Side-chain replacements in a minibinder against peptide deformylase

The target was peptide deformylase, the enzyme that removes the formyl group from newly made proteins, and the binder was a helical protein of 76 residues. All structures and binding effects described here were computed, not measured.

Target sequence: MAQLNIRTEHDPALRKKSRPVTEITQRIRTLLDDMLETMRAADGVGLAAPQVGVLRRIVVIEVTPGEVLELINPKILAQSGEMTGLEGCLSVPGKQGVVKRPSFVRVEALDRNGVMQTYEGTELLARCLCHEIDHLDGILYTDKAEKIIYPDEDGEYSEDDET

Starting design: SEEEEVRSRLRRFAKNFLLSHLGIPEERESREVVDELYEEYVKGKKEGKTPAEIGKELEKVLKEIIEELRKKRKKR

In silico complex, binder last:
Amino acid sequence: MAQLNIRTEHDPALRKKSRPVTEITQRIRTLLDDMLETMRAADGVGLAAPQVGVLRRIVVIEVTPGEVLELINPKILAQSGEMTGLEGCLSVPGKQGVVKRPSFVRVEALDRNGVMQTYEGTELLARCLCHEIDHLDGILYTDKAEKIIYPDEDGEYSEDDET
Amino acid sequence: SEEEEVRSRLRRFAKNFLLSHLGIPEERESREVVDELYEEYVKGKKEGKTPAEIGKELEKVLKEIIEELRKKRKKR
């Protein structure tokens, strides 16, 4: 298992459309393991393969402790509702964005054994699923953000805002 | 240790959940939150709950903490 280098927002790889996996090889399974380790070491709850320079439609997610989702060729089957919240990204350090997402999503994807699985998400999982799948199409949350927040610059002033 | 690994996963979960609701949390808040989540996690495991069931309970705890943190921030 190895930690991979996470690419940052100016890297052209993050703007390319990732290609489907046509055969799940041992190399793909090793990539899944490496992505999970990389994600955990970076304190993230999701990671997409283009973030580590691999232009394949592969995502790993661990929002709930111990519940690892390995998504190969994920597809959103349904989405409904709406929620607005803050997003950050391992590839966009030093920023957050106010992003509107569906409050419910249903996704199908192959797991590491080539078995089609269906996942449903709400709350952080729904946000994470949308966020990571966007990476596969070269879309960063900053493209969808209604507002960009720079916590180091705005944190002290934000204390005076009433909510 | 197994406890340390669980606490690390809980820290990551809490950090990102709080981030999505409040922005970047203070370090002190993260440590206190992890302790409370760990208690709930261990309770759920002893009761035989699934990871999804435990996750929902952890979210309830975090939502209560978010309410307390919002009150604290308004007092400033």
């Amino acid at each position: 298992m190895a930690q991979l280098n996470i690419r940052t927002e100016h890297d052209p790889a993050l703007r390319k459309k990732s290609r489907p996996v046509t055969e799940i090889t041992q190399r793909i399974r090793t990539l899944l393991d490496d992505m999970l380790e990389t994600m955990r070491a970076a304190d993230g709850v999701g990671l997409a393969a283009p973030q580590v320079g691999v232009l394949r439609r592969i995502v790993v997610i661990e929002v709930t402790p111990g519940e690892v989702l390995e998504l190969i060729n994920p597809k959103i089957l349904a989405q409904s509702g709406e929620m607005t919240g803050l997003e950050g990204c391992l590839s966009v350090p030093g920023k957050q964005g106010v992003v509107k997402r569906p409050s419910f999503v249903r996704v199908e994807a192959l797991d590491r054994n080539g078995v089609m699985q269906t996942y449903e998400g709400t709350e952080l999982l729904a946000r994470c699923l949308c966020h990571e799948i966007d990476h596969l199409d070269g879309i960063l949350y900053t493209d969808k953000a209604e507002k960009i927040i720079y916590p180091d610059e705005d944190g002290e002033y934000s204390e005076d805002d009433e909510t | 240790s197994e406890e340390e690994e669980v606490r690390s996963r809980l820290r990551r979960f809490a950090k990102n959940f709080l981030l999505s609701h409040l922005g970047i949390p203070e370090e002190r808040e993260s440590r206190e939150v992890v302790d409370e989540l760990y208690e709930e996690y261990v309770k759920g495991k002893k009761e035989g709950k699934t990871p999804a069931e435990i996750g929902k309970e952890l979210e309830k705890v975090l939502k209560e903490i978010i309410e307390e943190l919002r009150k604290k921030r308004k007092k400033r």

The binder lay against the target mainly through its first helix. Binder R12 and K15 formed salt bridges with target E62 and D43, binder F13 and F17 rested on target L124, and the backbone of binder S20 hydrogen-bonded to that of target L86. The third helix reached target P65 and E123. Each step altered the working design, meaning the best so far, which was initially this one.

1. L58Y and E59Q changed the binder's third helix, where L58 rested on target P65 and E59 against target E123. The variant's predicted affinity came out far behind the working design's. No reliable placement emerged, and the pair was dropped. Tyrosine may have been too bulky beside the proline, but neither replacement was tested alone.

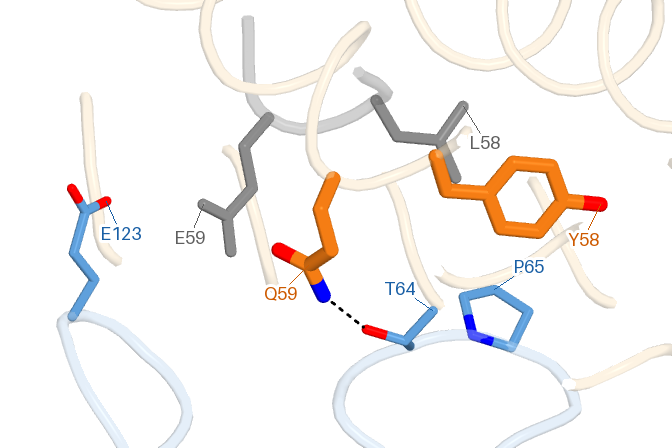
L58Y and E59Q near target T64, P65 and E123, with old side chains in gray, new ones in orange and target residues in blue. Throughout, dashed lines are the polar contacts of just the one model drawn; some don't hold up in repeat predictions, and the text doesn't count them.

2. R12H, F13Y and P51Q came next. Binder R12 touched target R40, D43, G44 and E62, F13 lay on target V63, P65 and L124, and P51 grazed target T64. Predicted binding got much worse, with no dependable pose. Histidine lacks arginine's reach and steady charge, and tyrosine brings a hydroxyl to a nonpolar patch, so either could have contributed.

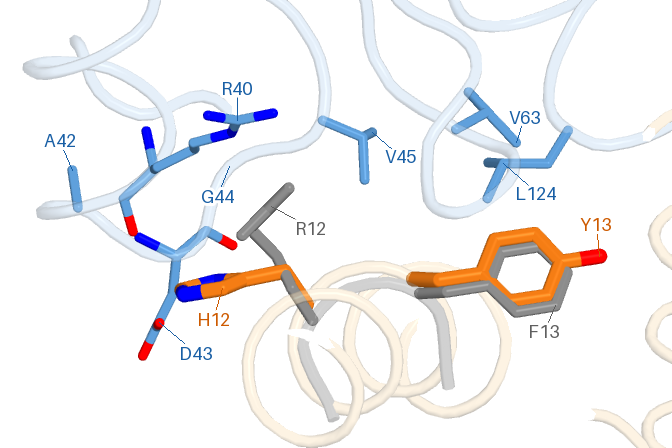
R12H and F13Y, overlaid on the earlier pose, near target R40, D43, V63 and L124.

3. R12K and E59K put lysine in place of the arginine bridging to target E62 and the glutamate beside target E123. In the model, they appeared to leave the binder far worse at binding, and its position was uncertain. Preserving the charge at binder position 12 did not suffice in this pair, perhaps because lysine lacks arginine's broad hydrogen-bonding head.

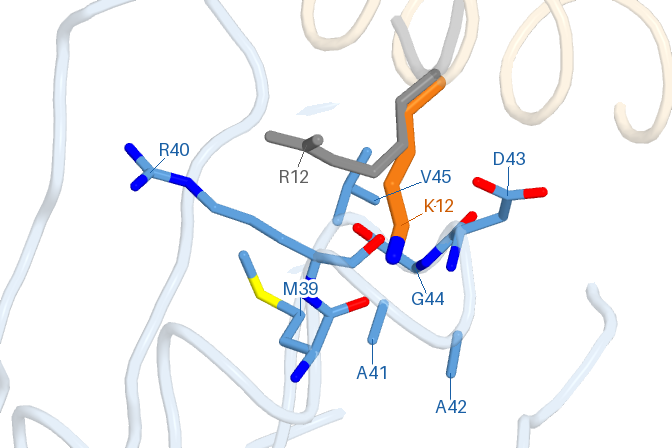
R12K, overlaid on the earlier pose, near target R40, D43 and G44.

4. R9I, R12M and L22Y were combined. Binder R9 lay on target P65, R12 paired with target E62, and L22 skimmed target L86. Predicted binding suffered badly, and no convincing complex formed. Both arginines had been near the like-charged target R40, but any relief from repulsion may have been outweighed by losing the salt bridge.

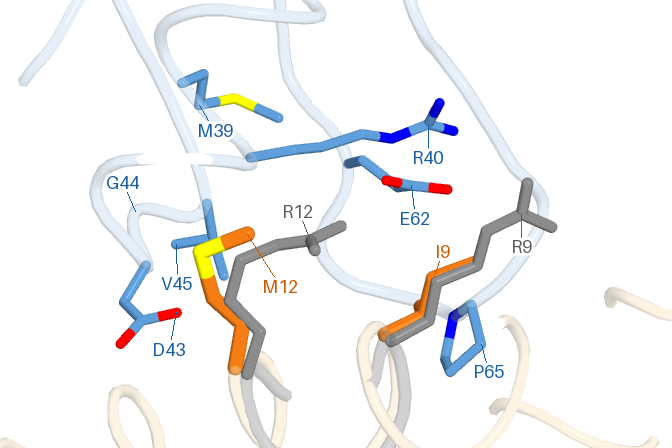
R12M and R9I, overlaid on the earlier pose, near target R40, E62 and P65.

5. N16A shortened a first-helix residue that hydrogen-bonded to the backbone of target D43 and touched target V45. Its computed affinity came out ahead, and it entered the working design. A16 nestled against target V45 and L124, and its backbone bonded to target D161. A small, helix-favoring side chain probably suited this nonpolar spot better than an amide.

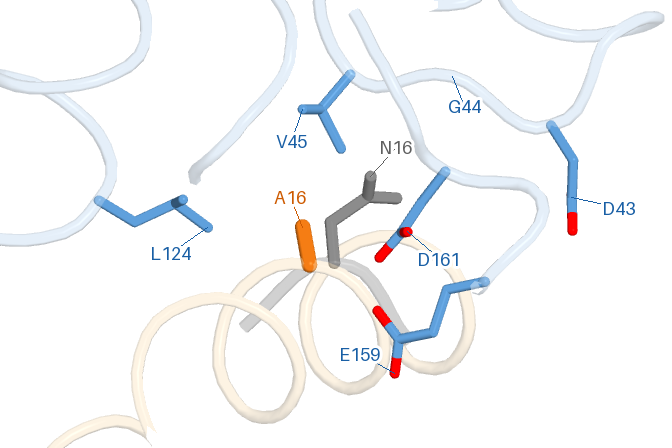
N16A near target D43, V45, L124 and D161.

6. P25K and A52Y replaced a loop proline and a third-helix alanine that only brushed target E159 and E67, respectively. Binding was predicted to get worse, so neither was kept. The binder shifted, with K25 reaching target Y157 and the G155 backbone, and binder K56 bonding to target T122. Y52 found no lasting partner. These added contacts did not explain the decline.

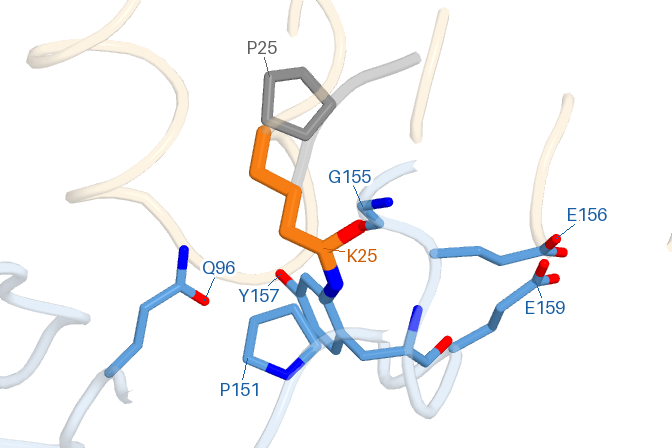
P25K near target G155, Y157 and E159.

7. L19F and P51L enlarged binder residues lying on target Q96 and, by now, E67. The model showed a binder better at holding its target, and both were carried forward. F19 spread over target L86, E87, G88 and Q96, while L51 covered target G66 and E67. The flat ring plausibly suited a surface left open by glycine, though the gain belonged to the pair.

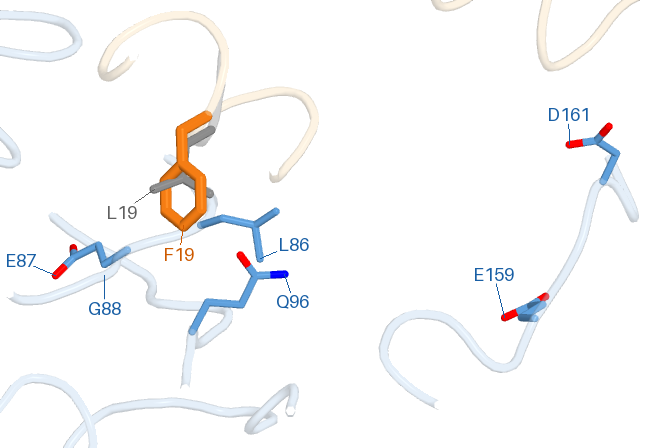
L19F near target L86, E87, G88 and Q96.

8. H21N changed a first-helix histidine that had only marginal contact with target E123. Predicted binding suffered, and histidine stayed. N21 made no persistent contact with the target. So faint a loss hardly explained the result, and asparagine's weaker preference for helices may have mattered.

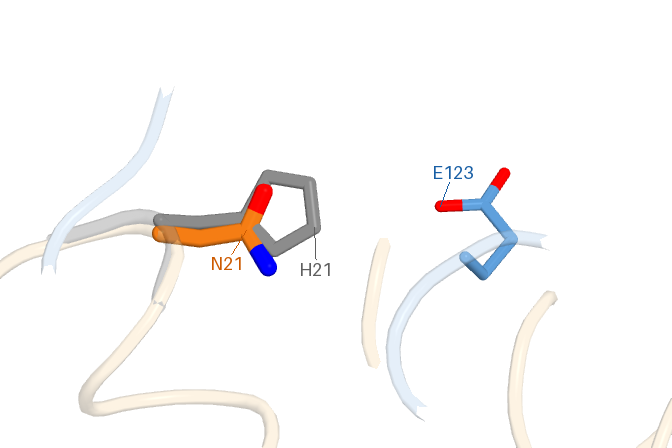
H21N near target E123.

9. L10V and S20T altered the binder leucine on target P65 and the serine whose backbone bonded to target L86. The variant's expected affinity came out ahead, and it became the working design. V10 still touched P65, while T20 kept the backbone bond and also leaned on target R127. Threonine's extra methyl may have filled a gap, although its effect was not separated from valine's.

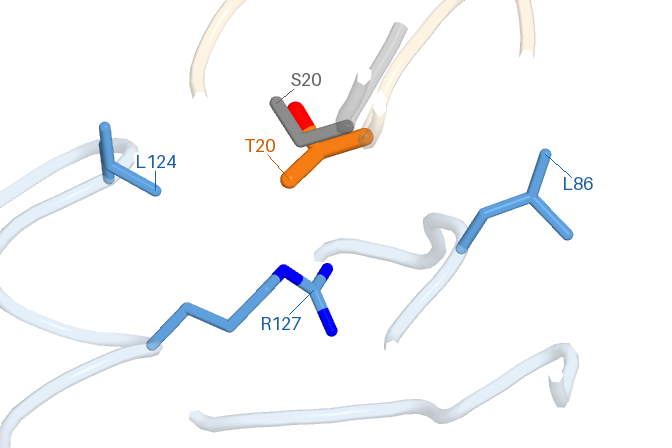
S20T near target L86, L124 and R127.

10. F13A, K15R and L69I were tried together. Binder F13 covered target V63, P65 and L124, K15 paired with target D43, and L69 had no regular target contact. Modelled binding got far worse, leaving no trustworthy pose. Removing the ring from its nonpolar patch was a plausible cause, but two other changes accompanied it.

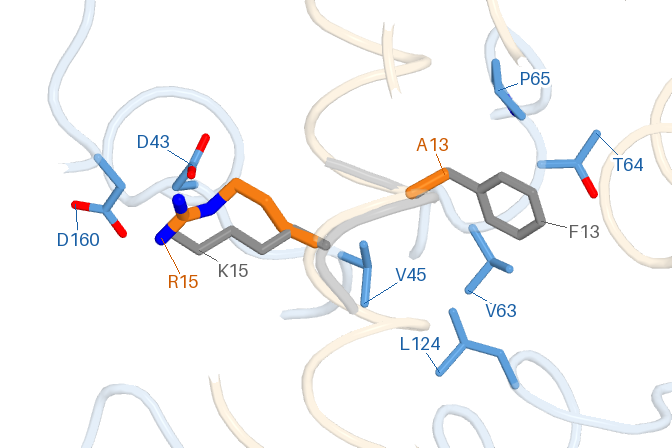
F13A and K15R, overlaid on the earlier pose, near target D43, V63, P65 and L124.

11. R12Q and R31K replaced the arginine touching target R40, D43 and E62, and a loop arginine without a steady target partner. In the model, they appeared to leave the binder worse at binding. Q12 touched D43 and bonded to its backbone, but the bridge to E62 vanished. The binder shifted, and its R11 and K15 lost their salt bridges to D43. Arginine had probably helped hold this charged cluster together.

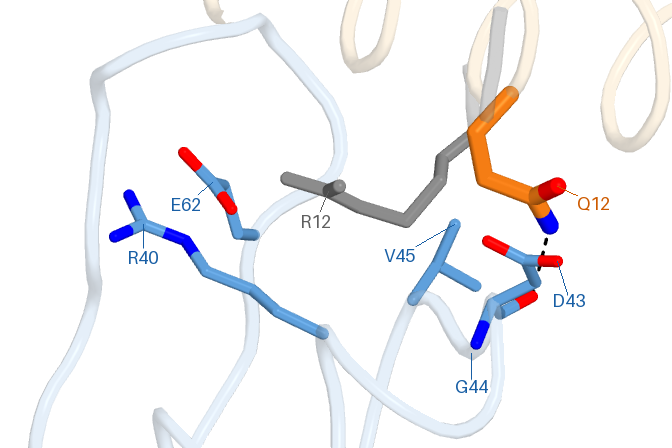
R12Q near target R40, D43 and E62.

12. V10W, R31H and K63Y changed the valine on target P65, the same loop arginine, and the lysine paired with target E123. Computed binding suffered severely, and the binder could not be placed with confidence. Tryptophan may have crowded the proline, and tyrosine could not reproduce the salt bridge, but their shares of the loss were unknown.

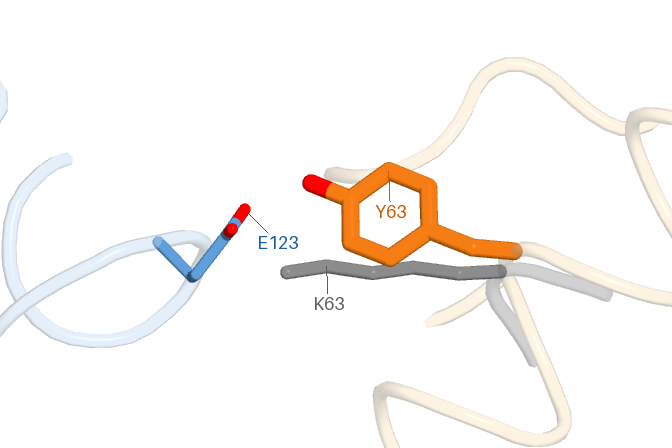
K63Y, overlaid on the earlier pose, near target E123.

13. A16L and F19A enlarged the alanine on target V45 and L124 and removed the ring lying across target L86, E87, G88 and Q96. Predicted affinity fell far behind. L16 kept the same neighbors, while A19 scarcely reached L86. The binder moved, separating its V10 from target P65 and its R11 from target D43. Leucine may have wedged the helix outward just as a broad contact disappeared.

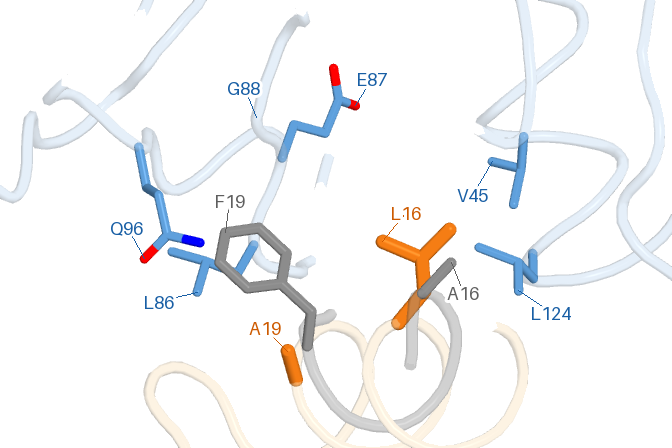
F19A and A16L near target V45, L86, Q96 and L124.

14. F19H, E27T and E59D replaced that same ring, a loop glutamate with no stable target contact, and the glutamate beside the like-charged target E123. Binding was expected to get much worse, and no credible pose remained. The smaller, more polar histidine may have covered the target strands poorly, though the other replacements could also have been responsible.

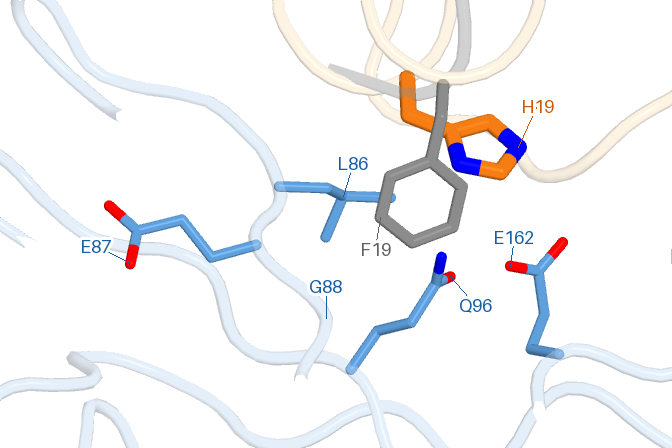
F19H, overlaid on the earlier pose, near target L86, E87, G88 and Q96.

15. F13A, on its own, removed the ring from target V63, P65 and L124. In the model, it appeared to leave the binder worse at binding, so phenylalanine stayed. A13 reached only P65, and binder R9 and L51 lost contact with target E62 and E67. New hydrogen bonds from binder T20 to target L86 and R127 evidently did not compensate for the uncovered patch. The decline was milder than in step 10, suggesting that K15R or L69I had added to that loss.

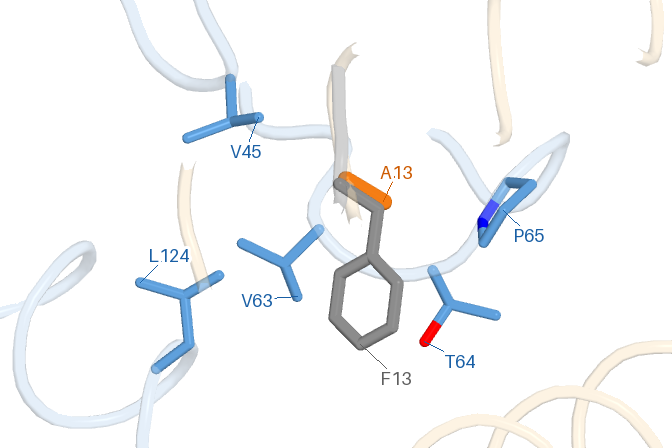
F13A near target V63, P65 and L124.

16. R9A, I24P and E32G came together. Binder R9 lay on target P65 and now bridged to target E62, close to target R40. In the binder's loop, I24 grazed target Q96 and E32 had no lasting target partner. Predicted binding improved, and all three were kept. A9 still touched P65, P24 settled on target Y157, and G32 stayed clear. Reduced repulsion from R40 or proline stacking on tyrosine could have offset the lost salt bridge.

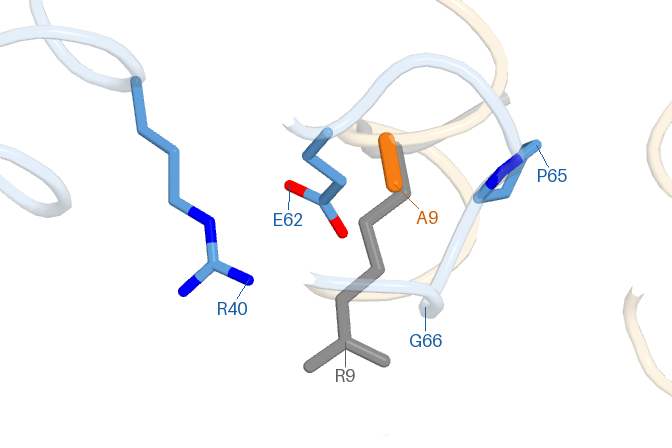
R9A near target R40, E62 and P65.

The best design overall carried R9A, L10V, N16A, L19F, S20T, I24P, E32G and P51L. It was predicted to bind far better than the starting design, with a confidently modelled interface.

Final design: SEEEEVRSAVRRFAKAFLFTHLGPPEERESRGVVDELYEEYVKGKKEGKTLAEIGKELEKVLKEIIEELRKKRKKR

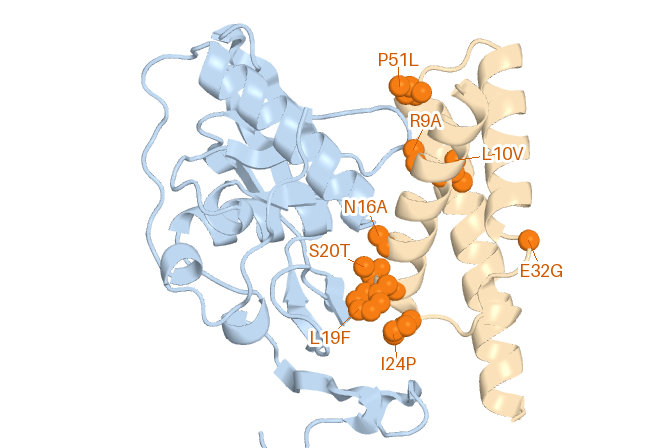
The final complex, with the target in pale blue, the binder in pale orange and side chains that differ from the start as orange spheres.

For this target, the predictions favored a helix with large and small nonpolar side chains in particular places. Single replacements supported phenylalanine at binder position 13, over target V63, P65 and L124, alanine at 16, against target V45 and L124, and histidine at 21. Combined replacements pointed to phenylalanine at 19 across the target strands, threonine at 20 beside target L86 and R127, proline at 24 on target Y157, and leucine at 51 on target G66 and E67. Modest aliphatic residues at 9, 10 and 58 surrounded target P65.

The favored design also met target acids with positive charges: binder R12 with E62, R11 and K15 with D43, and K63 with E123. The predictions argued against shrinking either phenylalanine at 13 or 19, replacing R12, or adding bulk at 10, 16 or 58, although most of those warnings came from variants with several changes.